Interviewer: The target is a bacterial DUF433 domain-containing protein.

Target sequence: MATAFRIPAAVEVVSDPEILGGWPCVAGTRIPAETILLYIKAGAPVAEIVTDYPTLPFGGVDAVRRWAEREGRL

Starting nanobody, numbered sequentially along the chain: QVQLQESGGGLVQAGGSLRLSCTTSGFTDSIGLLSWFRQAPGEEREFVGRIITIVDKIRYADSVKGRFTISRDNAKNTFYLQMNSLKTEDTAVYYCAALLELGREWYWGQGTQVTVSS

The two are predicted to dock like this:
Amino acid sequence: MATAFRIPAAVEVVSDPEILGGWPCVAGTRIPAETILLYIKAGAPVAEIVTDYPTLPFGGVDAVRRWAEREGRL
Amino acid sequence: QVQLQESGGGLVQAGGSLRLSCTTSGFTDSIGLLSWFRQAPGEEREFVGRIITIVDKIRYADSVKGRFTISRDNAKNTFYLQMNSLKTEDTAVYYCAALLELGREWYWGQGTQVTVSS
């Protein structure tokens, strides 16, 4: 078995039925992907987003960007 | 038909105040972003401030922080910019802009002229 320092998978947007009724959220959080997407559309720097959502995991903004591109929202 | 209409512009002396209004109508979906921009002659359009409506998070450009305040009245579909301690460099056409929560296109008003005299 590898050590405890395995490189984790990239953060993704997920729909978990137990979190906000399955509304798309950044994995491991209750932060809706739609909310982060509005910051991205506003041109907000990542630092602003992290200030407002300090529990957002590293890569969370990129996860929302990828999700939004797949959904045709960007 | 989708409309944004600015009002409240005019001539004011430096140190004075104005309140701009932006009335929105005809939107079929929820507005996600409301922003104020301004453009002086010969200049690029400059960000002034915005609100992300679903979370009520407001941000201002550094040049106006502490002097300008964004607010809104949802019952009237109106978005405000209260401008205090006005300076001559605030002279510009002020525009409101909206982005739908699920949309990709910005909608713009016609603009309202603010002129600050010394």

Every structure and binding effect discussed here is computed, not measured.

What happens on changing the binder's leucine 33 to isoleucine, in CDR1?

Designer: Predicted affinity rises. Leucine rests against the target's Lys41 and Ala42, and isoleucine adds Leu38, so branching nearer the backbone probably fits this helix better. This variant becomes the parent, the best design so far, on which the next step builds.

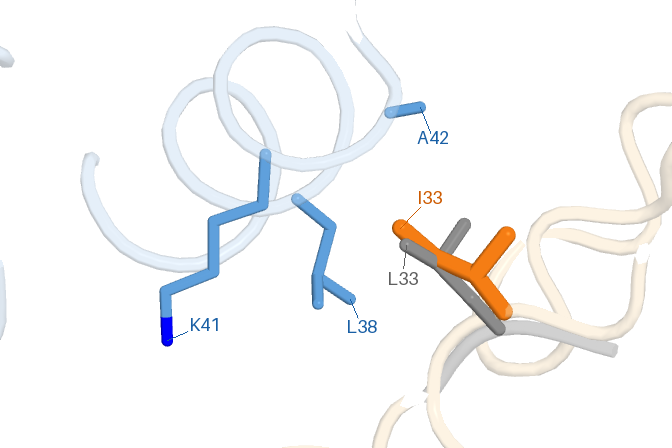
Leucine 33 to isoleucine, with the old side chain gray, the new one orange, and target Leu38, Lys41 and Ala42 blue. The close-ups each come from a single predicted structure, whose polar contacts are dashed; the discussion ignores those that don't recur across predictions.

Interviewer: And leucine 102 to aspartate, in CDR3?

Designer: Predicted affinity increases greatly, and the mutation is kept. Leucine only grazes target Lys41 and Arg73, whereas Asp102 makes a backbone hydrogen bond to Arg73. Its negative charge may also suit these basic neighbours. Elsewhere, binder Ile52 gains contact with target Ala42 and Val55 with Tyr39, while Lys57 forms a salt bridge with target Asp52.

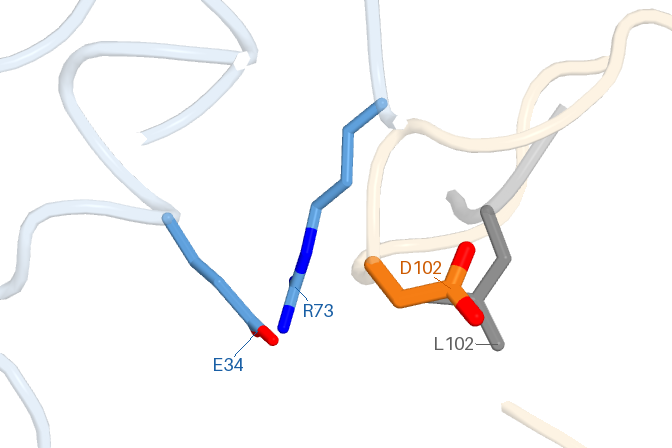
Leucine 102 to aspartate, beside target Glu34 and Arg73.

Interviewer: What about aspartate 102 to proline?

Designer: Predicted affinity falls steeply, so Asp102 stays. The variant cannot be placed reliably on the target. Proline restricts the backbone and lacks an amide hydrogen, which might disrupt the bond to target Arg73.

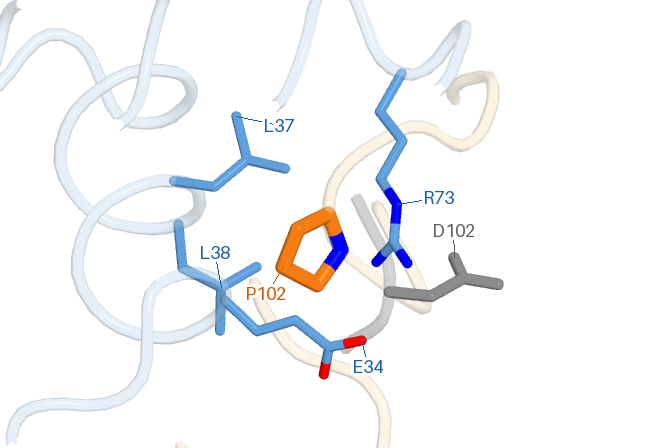
Aspartate 102 to proline, overlaid on the parent's pose near target Glu34, Leu37, Leu38 and Arg73.

Interviewer: How does CDR2 respond to arginine 50 to serine together with isoleucine 54 to valine?

Designer: The pair increases predicted affinity and is carried into the new parent. Arg50 has a salt bridge to target Glu48 and a hydrogen bond to the Ala42 backbone, while serine merely brushes Ala42. Val54 keeps target Leu38 but loses Thr35. Meanwhile, binder Lys57 gains contact with Tyr39 and a salt bridge to Glu48. Removing arginine may free that acid for Lys57, but neither mutation can be credited alone.

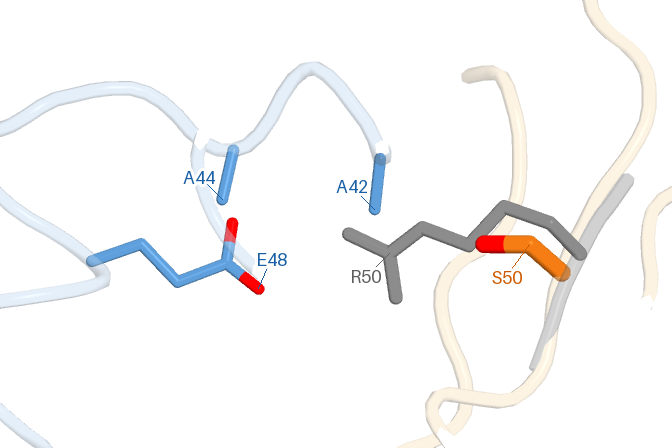
Arginine 50 to serine, with target Ala42, Ala44 and Glu48.

Interviewer: In the same loop, what does arginine 59 to lysine do?

Designer: Predicted affinity decreases sharply. In the parent, Arg59 hydrogen-bonds to the backbone of target Ala42 and Gly43, lies against Ala44 and forms a salt bridge with Glu48. Lysine hardly reaches Ala42 or Glu48, suggesting that positive charge alone is insufficient.

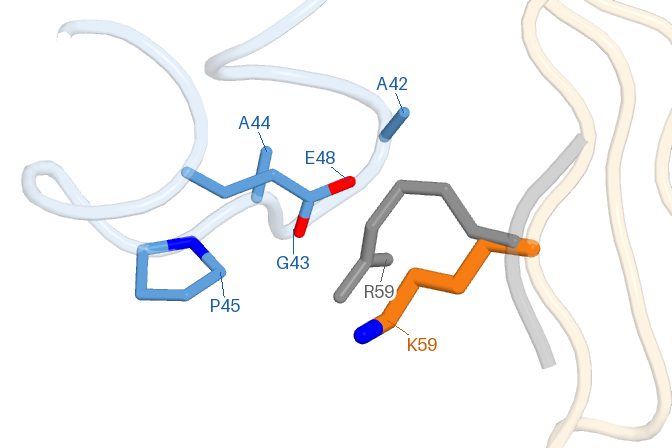
Arginine 59 to lysine, with target Ala42 through Pro45 and Glu48.

Interviewer: And arginine 59 to glutamate?

Designer: There is a large fall in predicted affinity, and no trustworthy bound arrangement emerges. Glutamate cannot donate arginine's hydrogen bonds and would plausibly repel target Glu48.

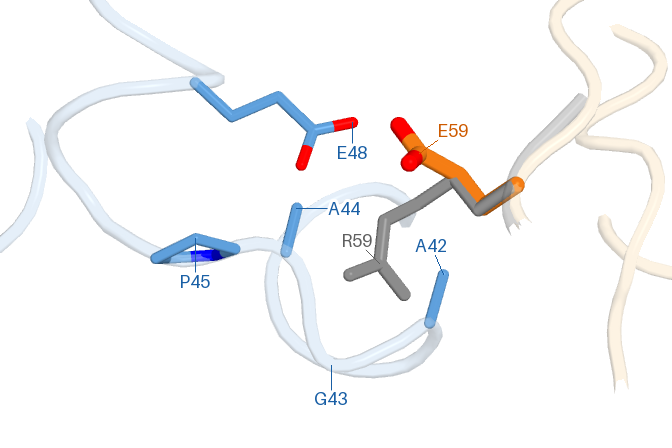
Arginine 59 to glutamate, superimposed on the parent's pose by target Ala42, Gly43 and Glu48.

Interviewer: This step combines isoleucine 33 to arginine with glycine 103 to asparagine, in CDR3. What follows?

Designer: Predicted affinity falls a long way. In the parent, Ile33 sits against target Leu38, Lys41 and Ala42, and Gly103 makes a backbone hydrogen bond to Lys41. The variant's placement is uncertain. Either larger side chain could crowd the helix, but their effects cannot be separated.

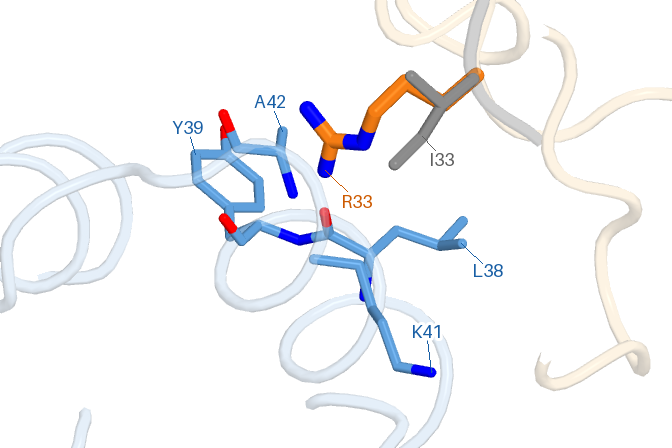
Isoleucine 33 to arginine, laid onto the parent's pose with target Leu38, Tyr39, Lys41 and Ala42.

Interviewer: How does arginine 59 to histidine fare?

Designer: Predicted affinity decreases greatly. Histidine still meets target Ala44 and hydrogen-bonds to Glu48, but the salt bridge and the bonds to the target backbone disappear. Binder Lys57 also loses its bridge to Glu48. The shorter, mostly neutral ring apparently cannot serve both the backbone and the acid.

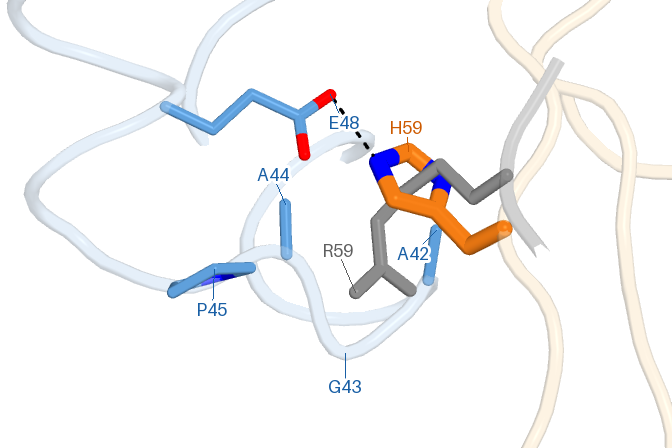
Arginine 59 to histidine, near target Ala42, Gly43, Ala44 and Glu48.

Interviewer: What about isoleucine 33 to glutamine plus aspartate 102 to histidine?

Designer: Predicted affinity falls sharply, with no dependable model of the complex. Glutamine would bring a polar group to the largely nonpolar patch around target Leu38, and histidine removes a negative charge near Arg73. Either or both might be responsible.

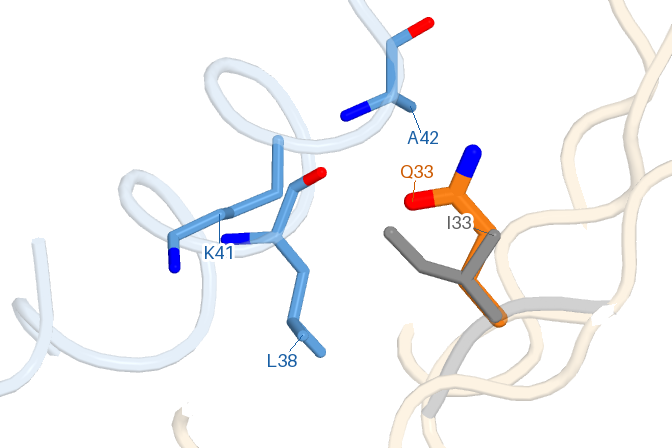
Isoleucine 33 to glutamine, overlaid on the parent's pose beside target Leu38, Lys41 and Ala42.

Interviewer: And glycine 103 to aspartate?

Designer: It brings a large decrease in predicted affinity. The backbone bond to target Lys41 survives, but binder Asp102 loses its bond to Arg73, and binder Arg104 its bond to the Glu71 backbone. Added contacts with target Asp52 and Leu74 do not compensate. A side chain here seems to unsettle the neighbouring loop residues.

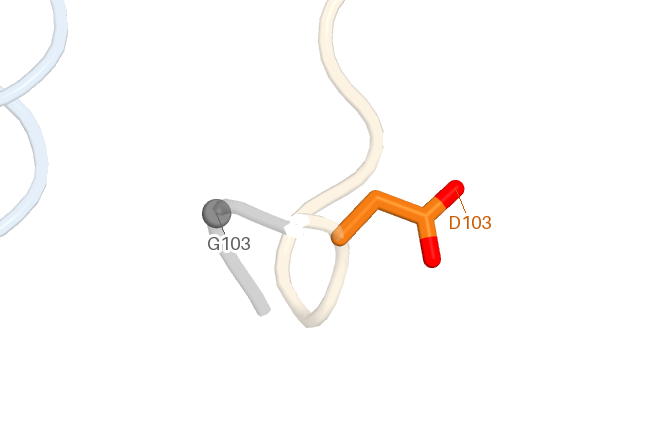
Glycine 103 to aspartate, with the parent laid onto the new pose and no target residue close enough to draw.

Interviewer: What comes of arginine 59 to serine?

Designer: Predicted affinity falls. Serine keeps no consistent contact with the target, presumably being too short to reach arginine's partners. The contacts do not explain why it costs less than lysine or histidine.

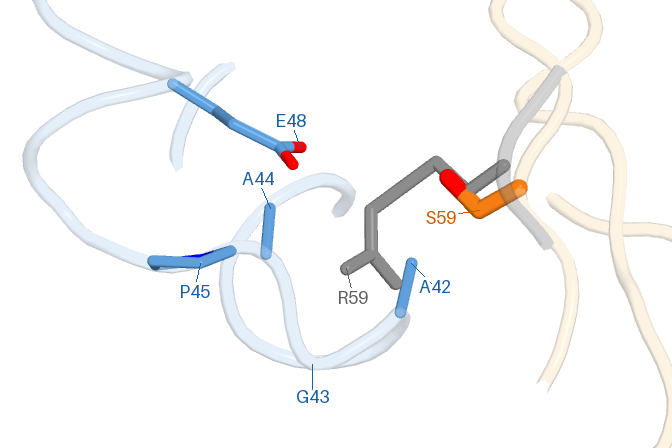
Arginine 59 to serine, with target Ala42 through Pro45 and Glu48.

Interviewer: Take isoleucine 33 to valine with aspartate 102 to leucine. What is the result?

Designer: Predicted affinity decreases steeply. Valine retains target Leu38 and Ala42 but misses Lys41. Leu102 only skims Glu34 and Arg73, without the backbone bond, and binder Lys57 lets go of Glu48. The earlier step at 102 suggests that leucine contributes, although valine's share is unknown.

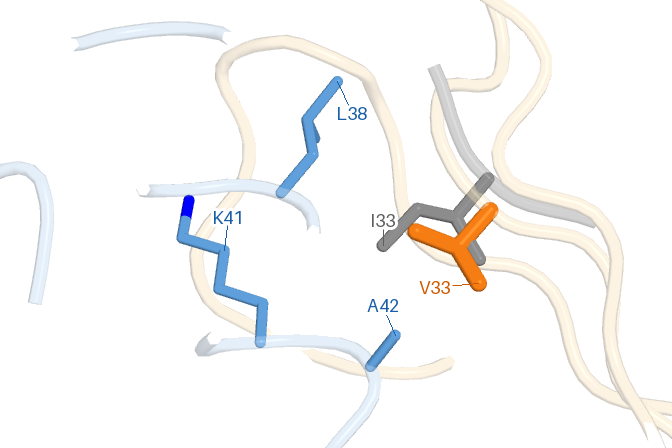
Isoleucine 33 to valine, beside target Leu38, Lys41 and Ala42.

Interviewer: And isoleucine 33 to leucine alongside arginine 104 to threonine, in CDR3?

Designer: Together they decrease predicted affinity. Leu33 keeps only target Ala42, consistent with the earlier preference for isoleucine. Thr104 still touches target Arg73 and removes a close pairing of positive charges, but gives up the hydrogen bond to the Glu71 backbone. Its net effect alone is unresolved.

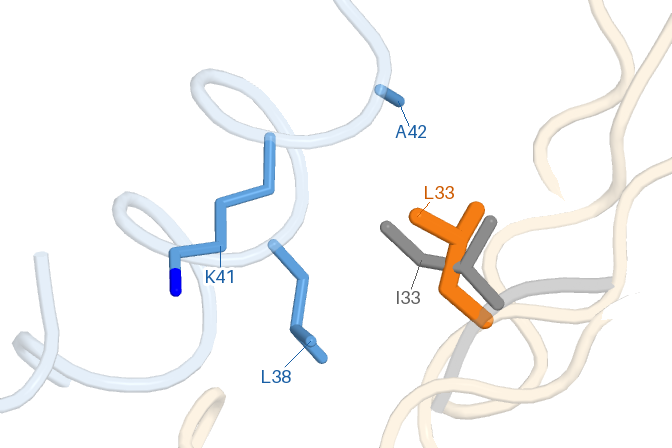
Isoleucine 33 to leucine, with target Leu38, Lys41 and Ala42.

Interviewer: What does glycine 103 to alanine do?

Designer: Predicted affinity falls. Alanine holds the backbone bond to target Lys41 and adds contact with Leu37, yet binder Asp102 loses its bond to Arg73. The same loss accompanies aspartate at 103, so glycine's small size or flexibility probably helps the loop settle.

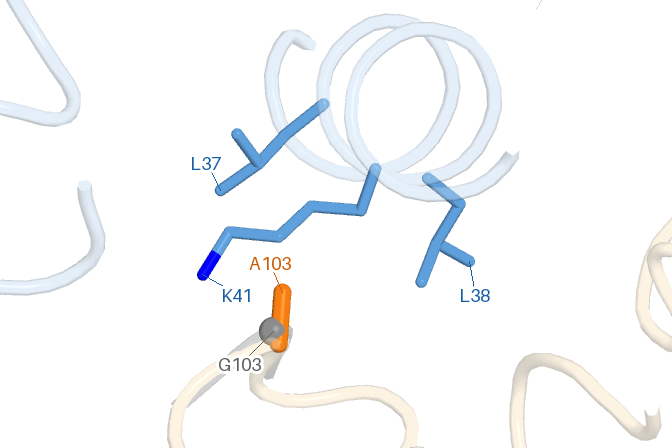
Glycine 103 to alanine, near target Leu37, Leu38 and Lys41.

Interviewer: How about glycine 32 to lysine, in CDR1?

Designer: Predicted affinity decreases greatly. Lysine leans on target Leu38, which glycine scarcely reaches, but binder Asp102 and Arg104 lose their hydrogen bonds to target Arg73 and Glu71. Extra bulk in one loop may shift how another meets the target.

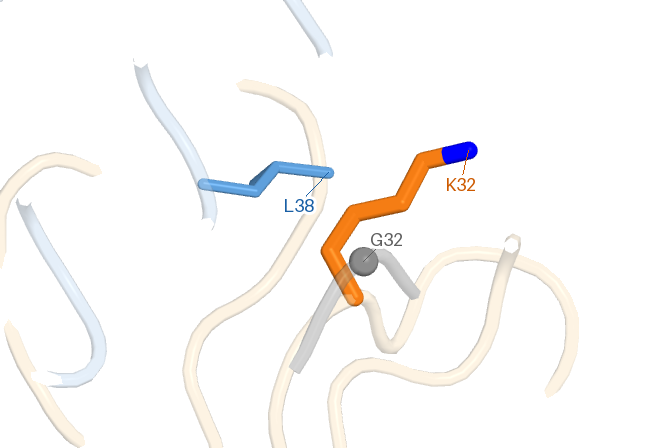
Glycine 32 to lysine, beside target Leu38.

Interviewer: And glycine 32 to tyrosine combined with lysine 57 to arginine, in CDR2?

Designer: Predicted affinity falls heavily, and the binding geometry is too uncertain to read. The parent's Lys57 lies along target Tyr39 and bridges to Glu48 and Asp52. Arginine might fit there poorly, or tyrosine might crowd target Leu38, but this step cannot distinguish them.

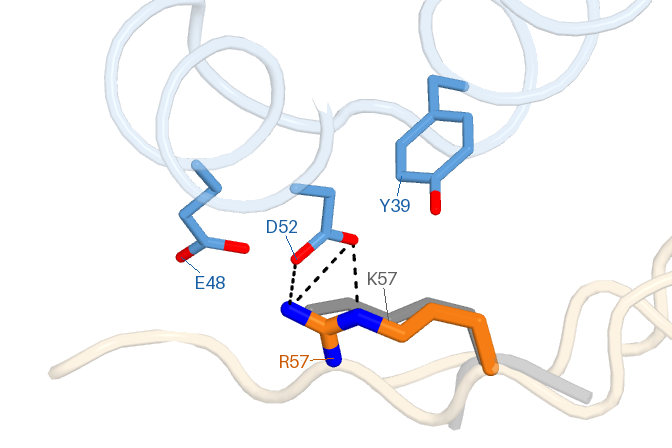
Lysine 57 to arginine, with target Tyr39, Glu48 and Asp52.

Interviewer: What happens with arginine 59 to glycine?

Designer: The decrease in predicted affinity is large. Without a side chain, position 59 has no lasting hold on the target, and binder Lys57 loses its salt bridge to Glu48. Arginine's combination of reach, charge and hydrogen-bond donors seems to be what each replacement lacks.

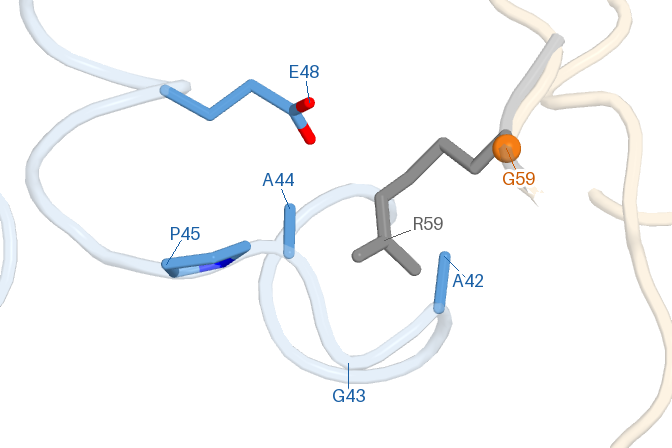
Arginine 59 to glycine, near target Ala42 through Pro45 and Glu48.

Interviewer: Which design ranks highest overall?

Designer: The parent carrying leucine 33 to isoleucine, arginine 50 to serine, isoleucine 54 to valine and leucine 102 to aspartate. Its predicted affinity is far above the starting design's, and its interface is modelled with confidence.

Its sequence: QVQLQESGGGLVQAGGSLRLSCTTSGFTDSIGILSWFRQAPGEEREFVGSIITVVDKIRYADSVKGRFTISRDNAKNTFYLQMNSLKTEDTAVYYCAALLEDGREWYWGQGTQVTVSS

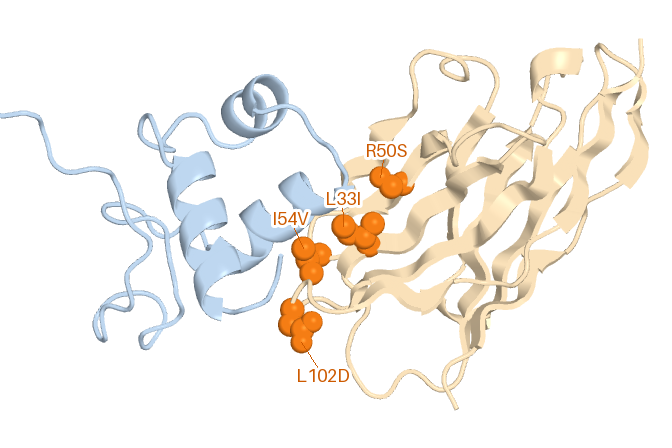
The final complex, with the target pale blue, the binder pale orange and the side chains that differ from the start as orange spheres.

Interviewer: So what does this target want from a binder?

Designer: The predictions favor compact nonpolar side chains against the target helix bearing Leu38, Tyr39, Lys41 and Ala42. Isoleucine is preferred at binder position 33, with Ile52, Val54, Val55 and Leu99 completing that surface. Ser50 and Val54 are supported only as a pair.

Toward target Glu48 and Asp52, they favor the binder's positive Arg59 and Lys57. The case is strongest for Arg59, which also reaches the target backbone, since Lys57 is never varied alone. In CDR3, they favor Asp102 followed by Gly103, making backbone hydrogen bonds to target Arg73 and Lys41, with Arg104 reaching the Glu71 backbone.

They disfavor replacing Arg59, even with lysine, putting proline or leucine at 102, and adding bulk at Gly32 or Gly103, where a new local contact can come at the expense of hydrogen bonds elsewhere.